The starting design is an antibody Fv, a pair of heavy and light variable domains, and it has no reliably predicted way of sitting on its target. That target is a bacterial hydrogenase formation chaperone of the HypC/HybG/HupF family.

Target sequence: MCLGIPVRIVELNRDTAIGEVGGVQREISVMMTPDAKVGDYVIVHAGFAIQIVDQEEAKENLRILEQMARAVDEKREKVRRRKNARG

Starting design: VH: QVQLVQSGAEVKKPGSSVKVSCKASGYIFILSHISWVRQAPGQGLEYLGYIMIVKGRTNYNDKFKGRVTITADKSTSTAYMELSSLRSEDTAVYYCARSVFEGGDWNFDVWGQGTMVTVSS VL: DVVMTQSPLSLPVTLGQPASISCRSSQSPPENSKIVFLYWFQQRPGQSPRRLIYKVSNRASGVPDRFSGSGSGTDFTLKISRVEAEDVGVYYCMQQLQNSDTFGQGTKLEIK

This is the structural model for those sequences.
Amino acid sequence: MCLGIPVRIVELNRDTAIGEVGGVQREISVMMTPDAKVGDYVIVHAGFAIQIVDQEEAKENLRILEQMARAVDEKREKVRRRKNARG
Amino acid sequence: QVQLVQSGAEVKKPGSSVKVSCKASGYIFILSHISWVRQAPGQGLEYLGYIMIVKGRTNYNDKFKGRVTITADKSTSTAYMELSSLRSEDTAVYYCARSVFEGGDWNFDVWGQGTMVTVSS
Amino acid sequence: DVVMTQSPLSLPVTLGQPASISCRSSQSPPENSKIVFLYWFQQRPGQSPRRLIYKVSNRASGVPDRFSGSGSGTDFTLKISRVEAEDVGVYYCMQQLQNSDTFGQGTKLEIK
Repeated sequence: MCLGIPVRIVELNRDTAIGEVGGVQREISVMMTPDAKVGDYVIVHAGFAIQIVDQEEAKENLRILEQMARAVDEKREKVRRRKNARG
Repeated sequence: QVQLVQSGAEVKKPGSSVKVSCKASGYIFILSHISWVRQAPGQGLEYLGYIMIVKGRTNYNDKFKGRVTITADKSTSTAYMELSSLRSEDTAVYYCARSVFEGGDWNFDVWGQGTMVTVSS
Repeated sequence: DVVMTQSPLSLPVTLGQPASISCRSSQSPPENSKIVFLYWFQQRPGQSPRRLIYKVSNRASGVPDRFSGSGSGTDFTLKISRVEAEDVGVYYCMQQLQNSDTFGQGTKLEIK
């Protein structure tokens, strides 16, 4: 399984694309995925599209990333409560 | 530091071919494109084509399609440009240039020293 | 096929004065494109070209801030606010648009 930010390609010029996720756009390189086209979903790591995926795979990848983000937030909240209690 | 070092000057007869090398160092070669640009004496810059190193894909200027072949050897970090069916108007300095993805763009940031190719009968 | 037209082709300038070089593309990028690959290169006498400006207006590392780029659509400009002796050379614009890469003819900057 390839964990990275799933984005949809909305513009493509040569080996540079604009990818979109959650209304946010970023420039990405498609040199690793030269067959990617406008409308495709890609997994992005470190500014590079590394894999073309279908829409269902992109949704699942995003869901996993959201679960990981919630777990980090819960740990930060527990640290903050311990700091305040010592207060 | 990042360097592109090209092969030496060549003198060729019309109808022959030339192959110019461009050896890259100081960076991860497969994370770049290598472009080839030429400049006839007293003239401007003319784009020939590029190679996407990681996948070996090429893009050529239509003017040179059928005569130009751009390749790369990942094991030696070297790109090559071969121009066939040479004519006197192919006399020029041939440059390689590196493109890397930086600031959301592929851009030409390092150039080789140039290789003079003279085509004369 | 994209054609890049520079003006002027020859630019004599007095030291310390500003210089401006125009570059016009025969084709514009797709409307509302966020990917505009317009570059400026400098070639000093006897040297390889070097990058000055990328993405229309971004100075490359090590390029003095007296150089600036601007423009949109089909019309682009390189400005030098105060020309120095080291600025002598030929300046080229270049555009990557879809499947074409094209240089302008070059503008030779000289000190008069």

None of these binders has been made or tested; the structures and binding effects are all computed. Residues are numbered sequentially along each chain. Binder residues are marked heavy or light, and each design is compared with the template, meaning the best design so far.

Q: Is the binder predicted to bind better with light I35A and light F37L?

A: No, worse. Both substitutions shrink hydrophobic side chains in CDR-L1. Neither this design nor the template settles into a trustworthy pose, so contacts cannot explain the drop.

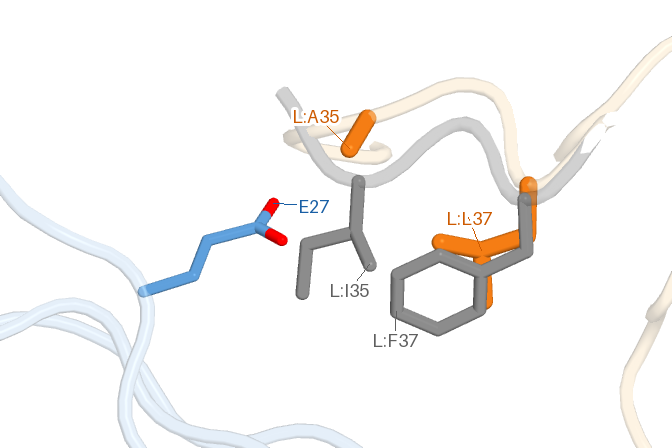
Light I35A and F37L near target Glu27, with the old binder laid onto the new pose, old side chains gray, new ones orange and target residues blue. Throughout, dashed lines are the polar contacts of just the one model drawn; the discussion ignores those that don't recur across predictions.

Q: Would heavy K55M with light F37L hurt how the binder sticks to the target?

A: Yes, the pair is predicted to hurt. It removes a positive charge from CDR-H2 and an aromatic ring from CDR-L1, and the pose remains uncertain. Light F37L appears in both designs so far, but never alone, so it cannot take the blame.

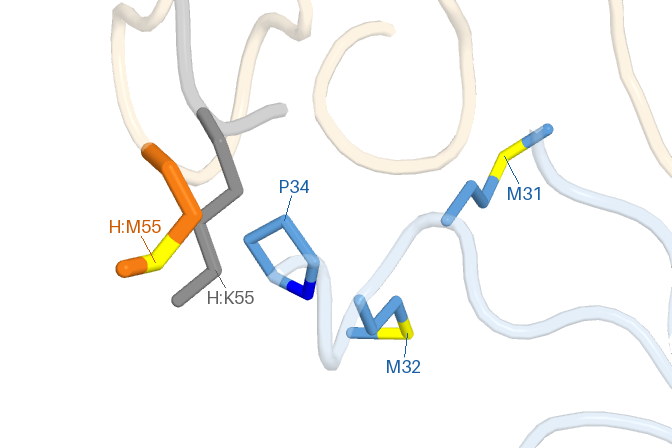
Heavy K55M beside target Met31, Met32 and Pro34.

Q: Is heavy I30P with heavy D105Y an upgrade over the template?

A: No, it is a sideways move in predicted binding, and the template stays. The proline in CDR-H1 only grazes target Met31, and the tyrosine in CDR-H3 only grazes target Thr16. Such marginal contacts probably offer little to hold on to.

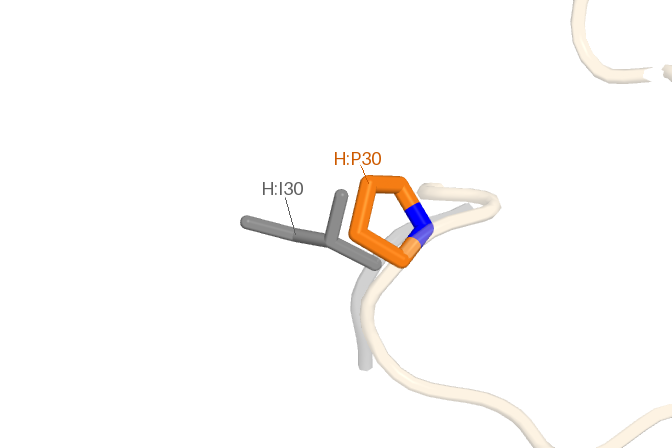
Heavy I30P, with no target residue close enough to be drawn.

Q: Does light K34R disrupt the binder's association with the target?

A: No, predicted association is essentially unaffected. Arginine keeps a long, positively charged side chain in CDR-L1, which may be why little changes, though there is no dependable pose to check. The starting design remains the template.

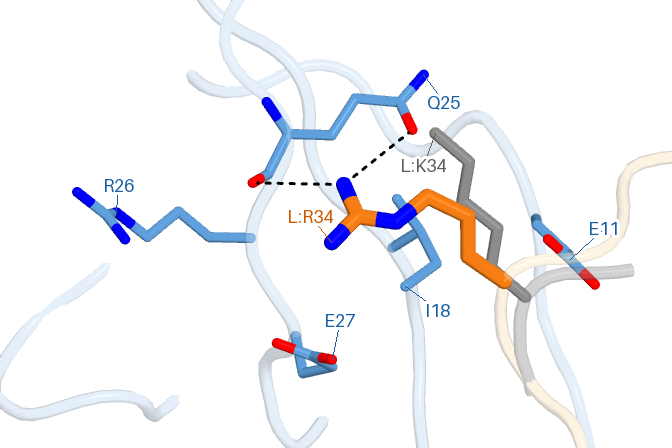
Light K34R with target Glu11, Ile18, Gln25, Arg26 and Glu27.

Q: Does the binder bind the target better with light I35L?

A: Yes, it is predicted to bind better, and this design becomes the template. A defined pose now emerges. Light Leu35 in CDR-L1 nestles against target Glu11, Leu12, Asn13, Thr16, Ala17 and Ile18, all in strands, while its backbone hydrogen-bonds to Asn13.

Leucine and isoleucine are the same size and similarly hydrophobic, so shape is the likely cause. Isoleucine branches right beside the backbone, whereas leucine branches one carbon farther out, which may let both side chain and backbone fit against the strands.

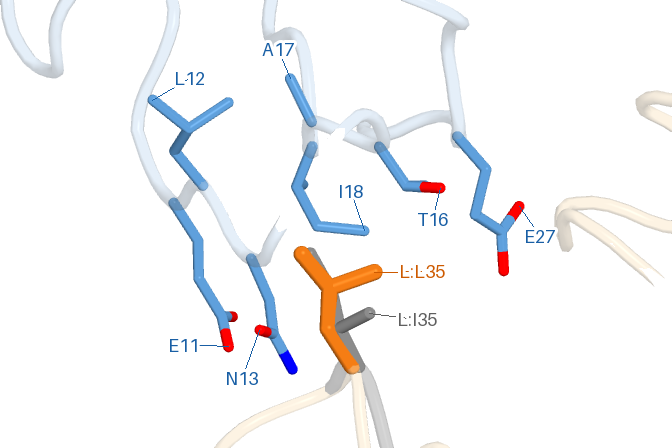
Light I35L among target Glu11, Leu12, Asn13, Thr16, Ala17 and Ile18.

Q: Would heavy G104F with light L97Q hurt the binder's hold on the target?

A: Yes, it is expected to hurt. Despite its bulk, heavy Phe104 in CDR-H3 merely brushes target Glu27. Light Gln97 in CDR-L3 gains a backbone hydrogen bond to target Arg14, but heavy Tyr50 and Trp106 lose their hydrogen bonds to target Asp15. The rearrangement around this target loop may cost more than it returns.

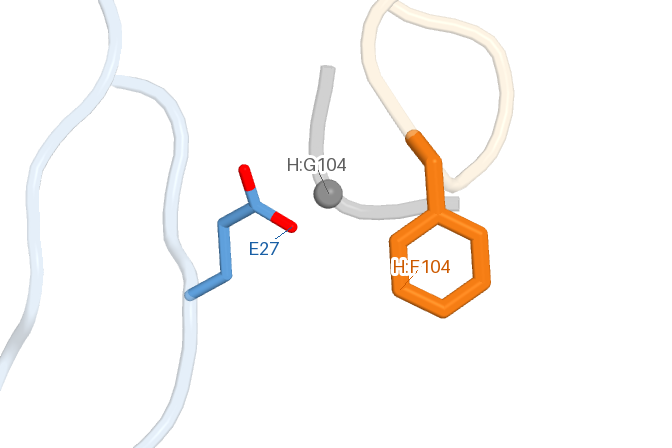
Heavy G104F near target Glu27.

Q: Is heavy G104V with light L35V an upgrade for binding?

A: No, it is a large predicted downgrade, and the binder can no longer be placed with confidence. Heavy Gly104 had little contact to lose, whereas light Leu35 lay snugly on the strands. Valine is shorter and branches early like isoleucine, which fits the shape argument, but losing glycine's flexibility in CDR-H3 could also matter.

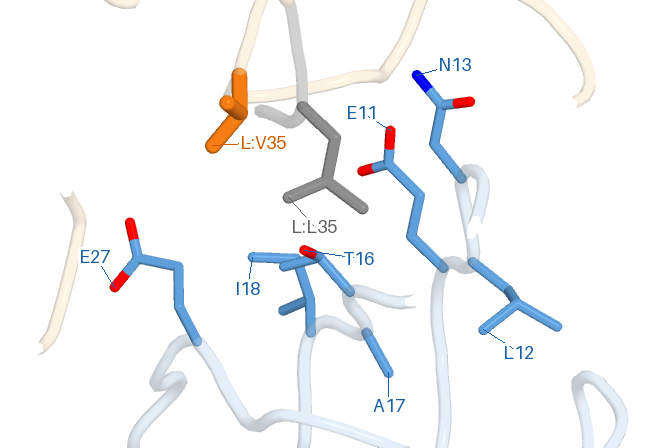
Light L35V laid onto the template's pose, with target Glu11 to Asn13 and Thr16 to Ile18.

Q: Do heavy H33S and heavy D105V disrupt association with the target?

A: No, predicted association is promoted, and both are carried into the template. Heavy His33 in CDR-H1 hydrogen-bonded to target Asp15 and leaned on Met31, yet neither new residue makes a lasting contact. Light Gln96 gains packing on target Arg14, while heavy Arg57 loses its salt bridge to target Asp35.

These contacts do not explain the gain. Removing a negative charge from CDR-H3 might help against a site with several acidic residues, but neither substitution is tried alone.

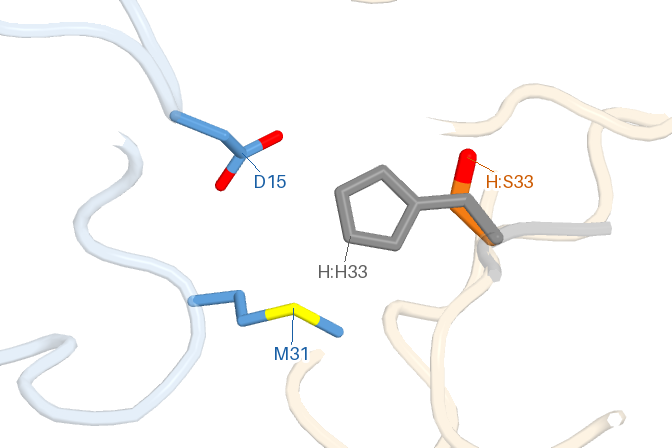
Heavy H33S beside target Asp15 and Met31.

Q: Does the binder bind better with light L35A?

A: No, its computed binding is worse. Alanine keeps the backbone hydrogen bonds to target Glu11 and Asn13, but of the whole patch that leucine covered, it rests only against Glu11. Because this substitution stands alone and those bonds survive, it suggests that the leucine side chain's packing matters in its own right.

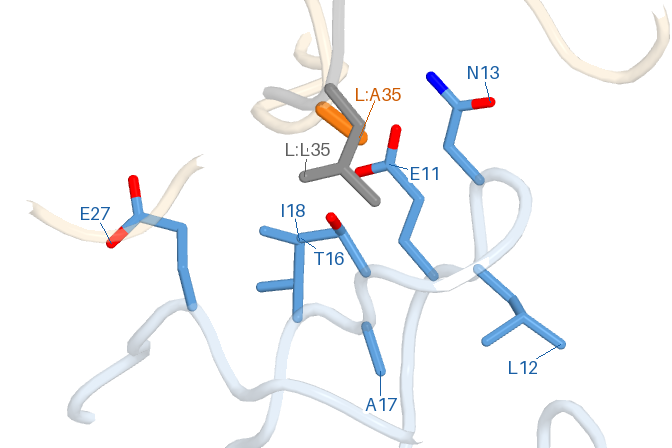
Light L35A with target Glu11 to Asn13 and Thr16 to Ile18.

Q: Would heavy S32Y hurt how the binder sticks?

A: Yes, it is predicted to hurt badly. Heavy Ser32 in CDR-H1 only just reaches target Met31, and with tyrosine there the binder has no reliable pose. The large ring may crowd the interface or distort its own loop. A residue with little contact does not necessarily have room to grow.

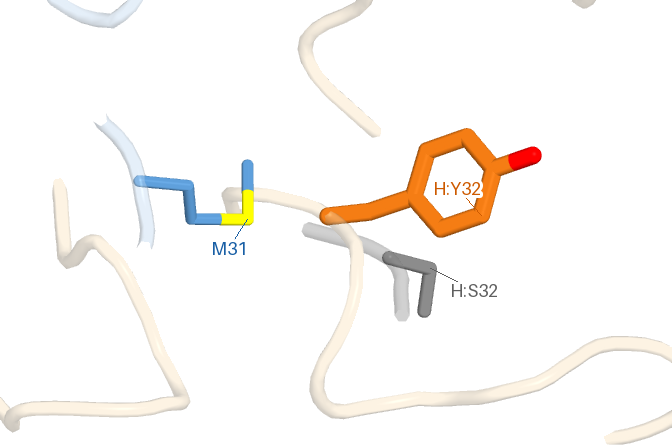
Heavy S32Y near target Met31.

Q: Is heavy Y50I with light L35P an upgrade over the template?

A: No, it is a steep downgrade in modelled binding, and the pose becomes uncertain. Heavy Tyr50 in CDR-H2 lay against target Arg14 and Asp15 and hydrogen-bonded to the latter, which isoleucine's side chain cannot do. Proline lacks a backbone NH and stiffens the loop just where light Leu35 bonded to target Glu11 and Asn13. Either change could be responsible.

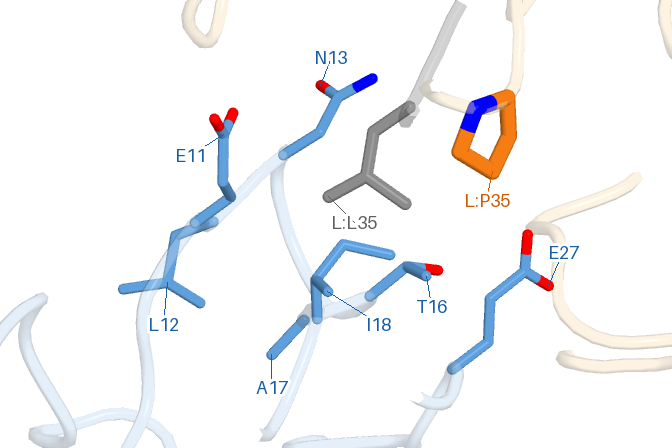
Light L35P with target Glu11 to Asn13 and Thr16 to Ile18.

Q: Do heavy M52Q and light Q96H disrupt the binder's association?

A: Yes, predicted association is severely disrupted. Heavy Gln52 in CDR-H2 adds hydrogen bonds to target Asp15 and the Met31 backbone, and light His96 in CDR-L3 bonds to target Arg14. However, the methionine's packing on target Asp15 disappears, and heavy Tyr50 lets go of that residue too. New hydrogen bonds may repay little when the polar groups must first shed water.

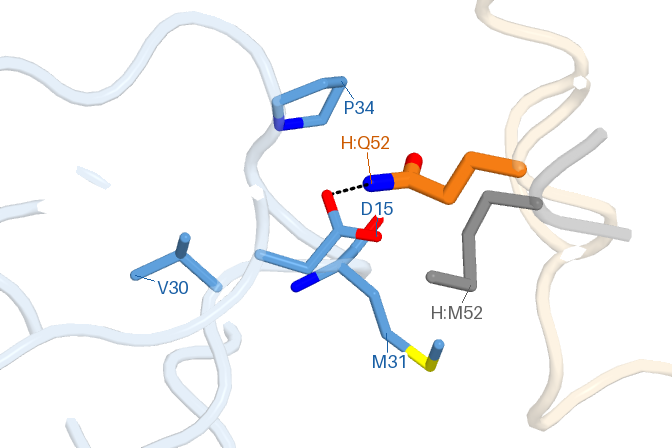
Heavy M52Q among target Asp15, Val30, Met31 and Pro34.

Q: Does the binder bind the target better with heavy W106S and light Q96R?

A: Yes, predicted binding improves, and this design becomes the template. Locally that is surprising: serine gives up the tryptophan's contacts with target Asp15 and Met31, and heavy Tyr50 also leaves Asp15. Light Arg96 keeps the backbone bond to target Asn13 and the packing on Arg14, but brings like charges together.

The gains lie elsewhere. Heavy Leu31 meets target Phe48, heavy Phe101 trades target Thr16 for Gly47, and heavy Arg57 regains its salt bridge to target Asp35. Removing a bulky ring from CDR-H3 may let the binder resettle, though the credit belongs to the pair.

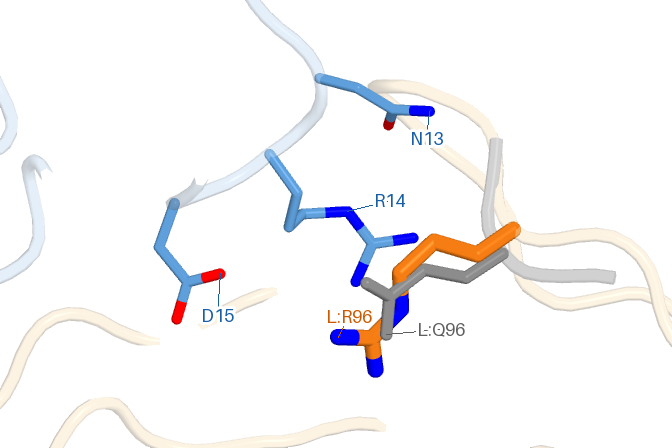
Light Q96R beside target Asn13, Arg14 and Asp15.

Q: Would light L35V with light N99W hurt the binder's grip?

A: Yes, it is expected to hurt greatly. Light Val35 retains only target Ile18 from leucine's patch and loses the backbone bonds to Glu11 and Asn13. Neighbouring light Lys34 also loses its bond to target Gln25. In CDR-L3, light Trp99 skims target Arg14 just as asparagine did. The contacts point toward the valine, without isolating it.

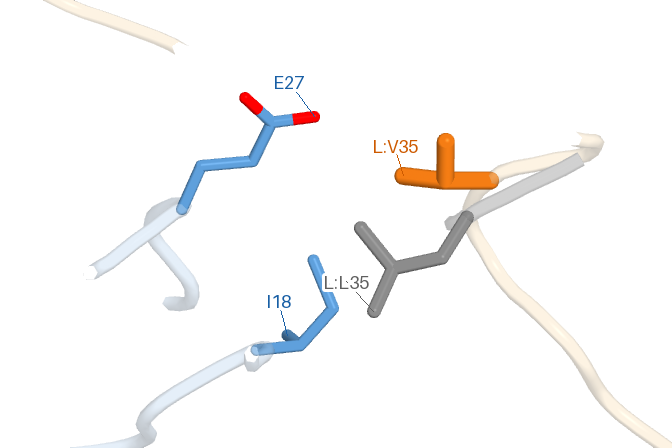
Light L35V near target Ile18 and Glu27, with the old binder laid onto the new pose.

Q: Is heavy S33G with light K55G an upgrade for binding?

A: No, it is a predicted downgrade. Heavy Ser33 has little contact to lose, but light Lys55 in CDR-L2 forms a salt bridge with target Glu27 that glycine cannot replace. Light Leu35 and Arg96 also lose backbone bonds to target Asn13. The missing charge pair and looser loops are both plausible causes.

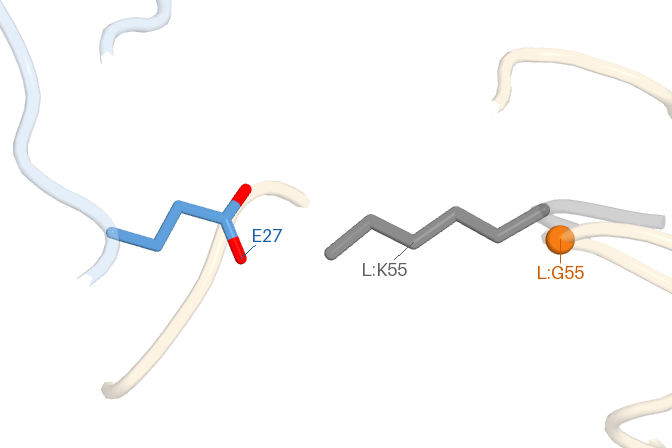
Light K55G beside target Glu27.

Q: Do heavy R57V and heavy V105F disrupt association with the target?

A: Yes, modelled association is disrupted. Heavy Val57 in CDR-H2 still rests on target Pro34 but cannot form the salt bridge to Asp35. Heavy Phe105 spreads over target Asp15, Thr16 and Ser29, yet loses the backbone bond to Glu27 that valine makes in this template. The broader packing apparently fails to make up for those polar links.

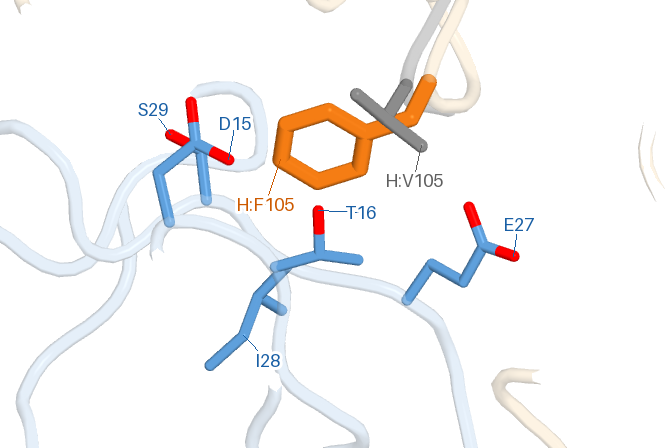
Heavy V105F with target Asp15, Thr16, Glu27, Ile28 and Ser29.

Q: Does the binder bind better with heavy S33Y and heavy Y50H?

A: No, it is predicted to bind worse. Heavy Tyr33 reaches target Asp15 and Met31, and heavy His50 adds a hydrogen bond to target Arg14. Meanwhile heavy Leu31, Met52 and Phe101 come away from target Phe48, Met31 and Gly47, respectively. The local gains seem to come at the expense of packing elsewhere.

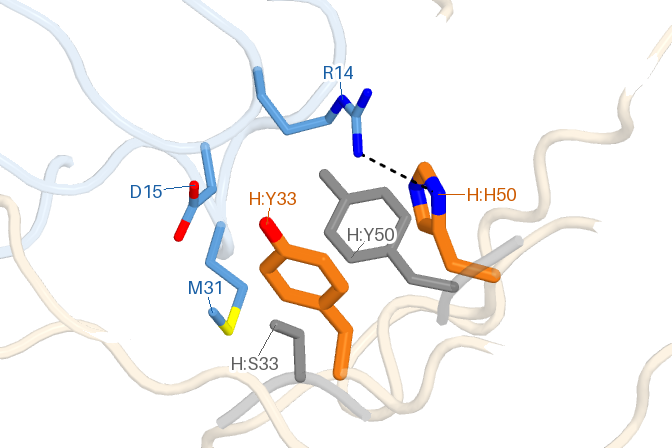
Heavy S33Y and Y50H with target Arg14, Asp15 and Met31.

The best design overall carries light I35L and Q96R with heavy H33S, D105V and W106S. Its predicted binding is far better than the starting design's, and its interface is modelled with moderate confidence.

Final design: VH: QVQLVQSGAEVKKPGSSVKVSCKASGYIFILSSISWVRQAPGQGLEYLGYIMIVKGRTNYNDKFKGRVTITADKSTSTAYMELSSLRSEDTAVYYCARSVFEGGVSNFDVWGQGTMVTVSS VL: DVVMTQSPLSLPVTLGQPASISCRSSQSPPENSKLVFLYWFQQRPGQSPRRLIYKVSNRASGVPDRFSGSGSGTDFTLKISRVEAEDVGVYYCMQRLQNSDTFGQGTKLEIK

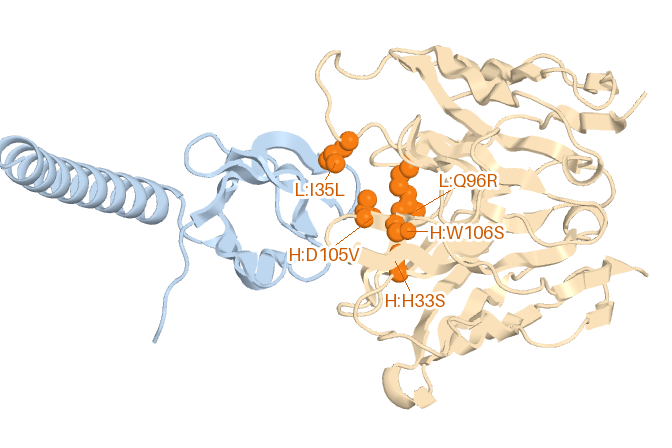
The whole final complex, with the target pale blue, the binder pale orange and side chains that differ from the start as orange spheres.

Against this target, the predictions most clearly favor leucine at light position 35, covering the strands around target Glu11 to Ile18 with its backbone free to hydrogen-bond. Isoleucine and alanine do worse there, as do designs containing valine or proline. Nearby, the CDR-L3 backbone, light Asp101 and heavy Tyr47 and Tyr50 surround target Arg14 with hydrogen bonds, an opposite charge and aromatic packing.

The favored interface also has hydrophobic side chains on the heavy chain: Leu31 and Phe101 against target Phe48, and Met52 and Val54 against target Met31. Positive residues at light 55 and heavy 57 pair with target Glu27 and Asp35. Serine at heavy 33 and 106, valine at heavy 105 and arginine at light 96 are favored too, though only on the evidence of paired substitutions.

The predictions argue against a bulky ring at heavy 32, against stripping the final design of its salt bridges, and against trading established packing for extra hydrogen bonds.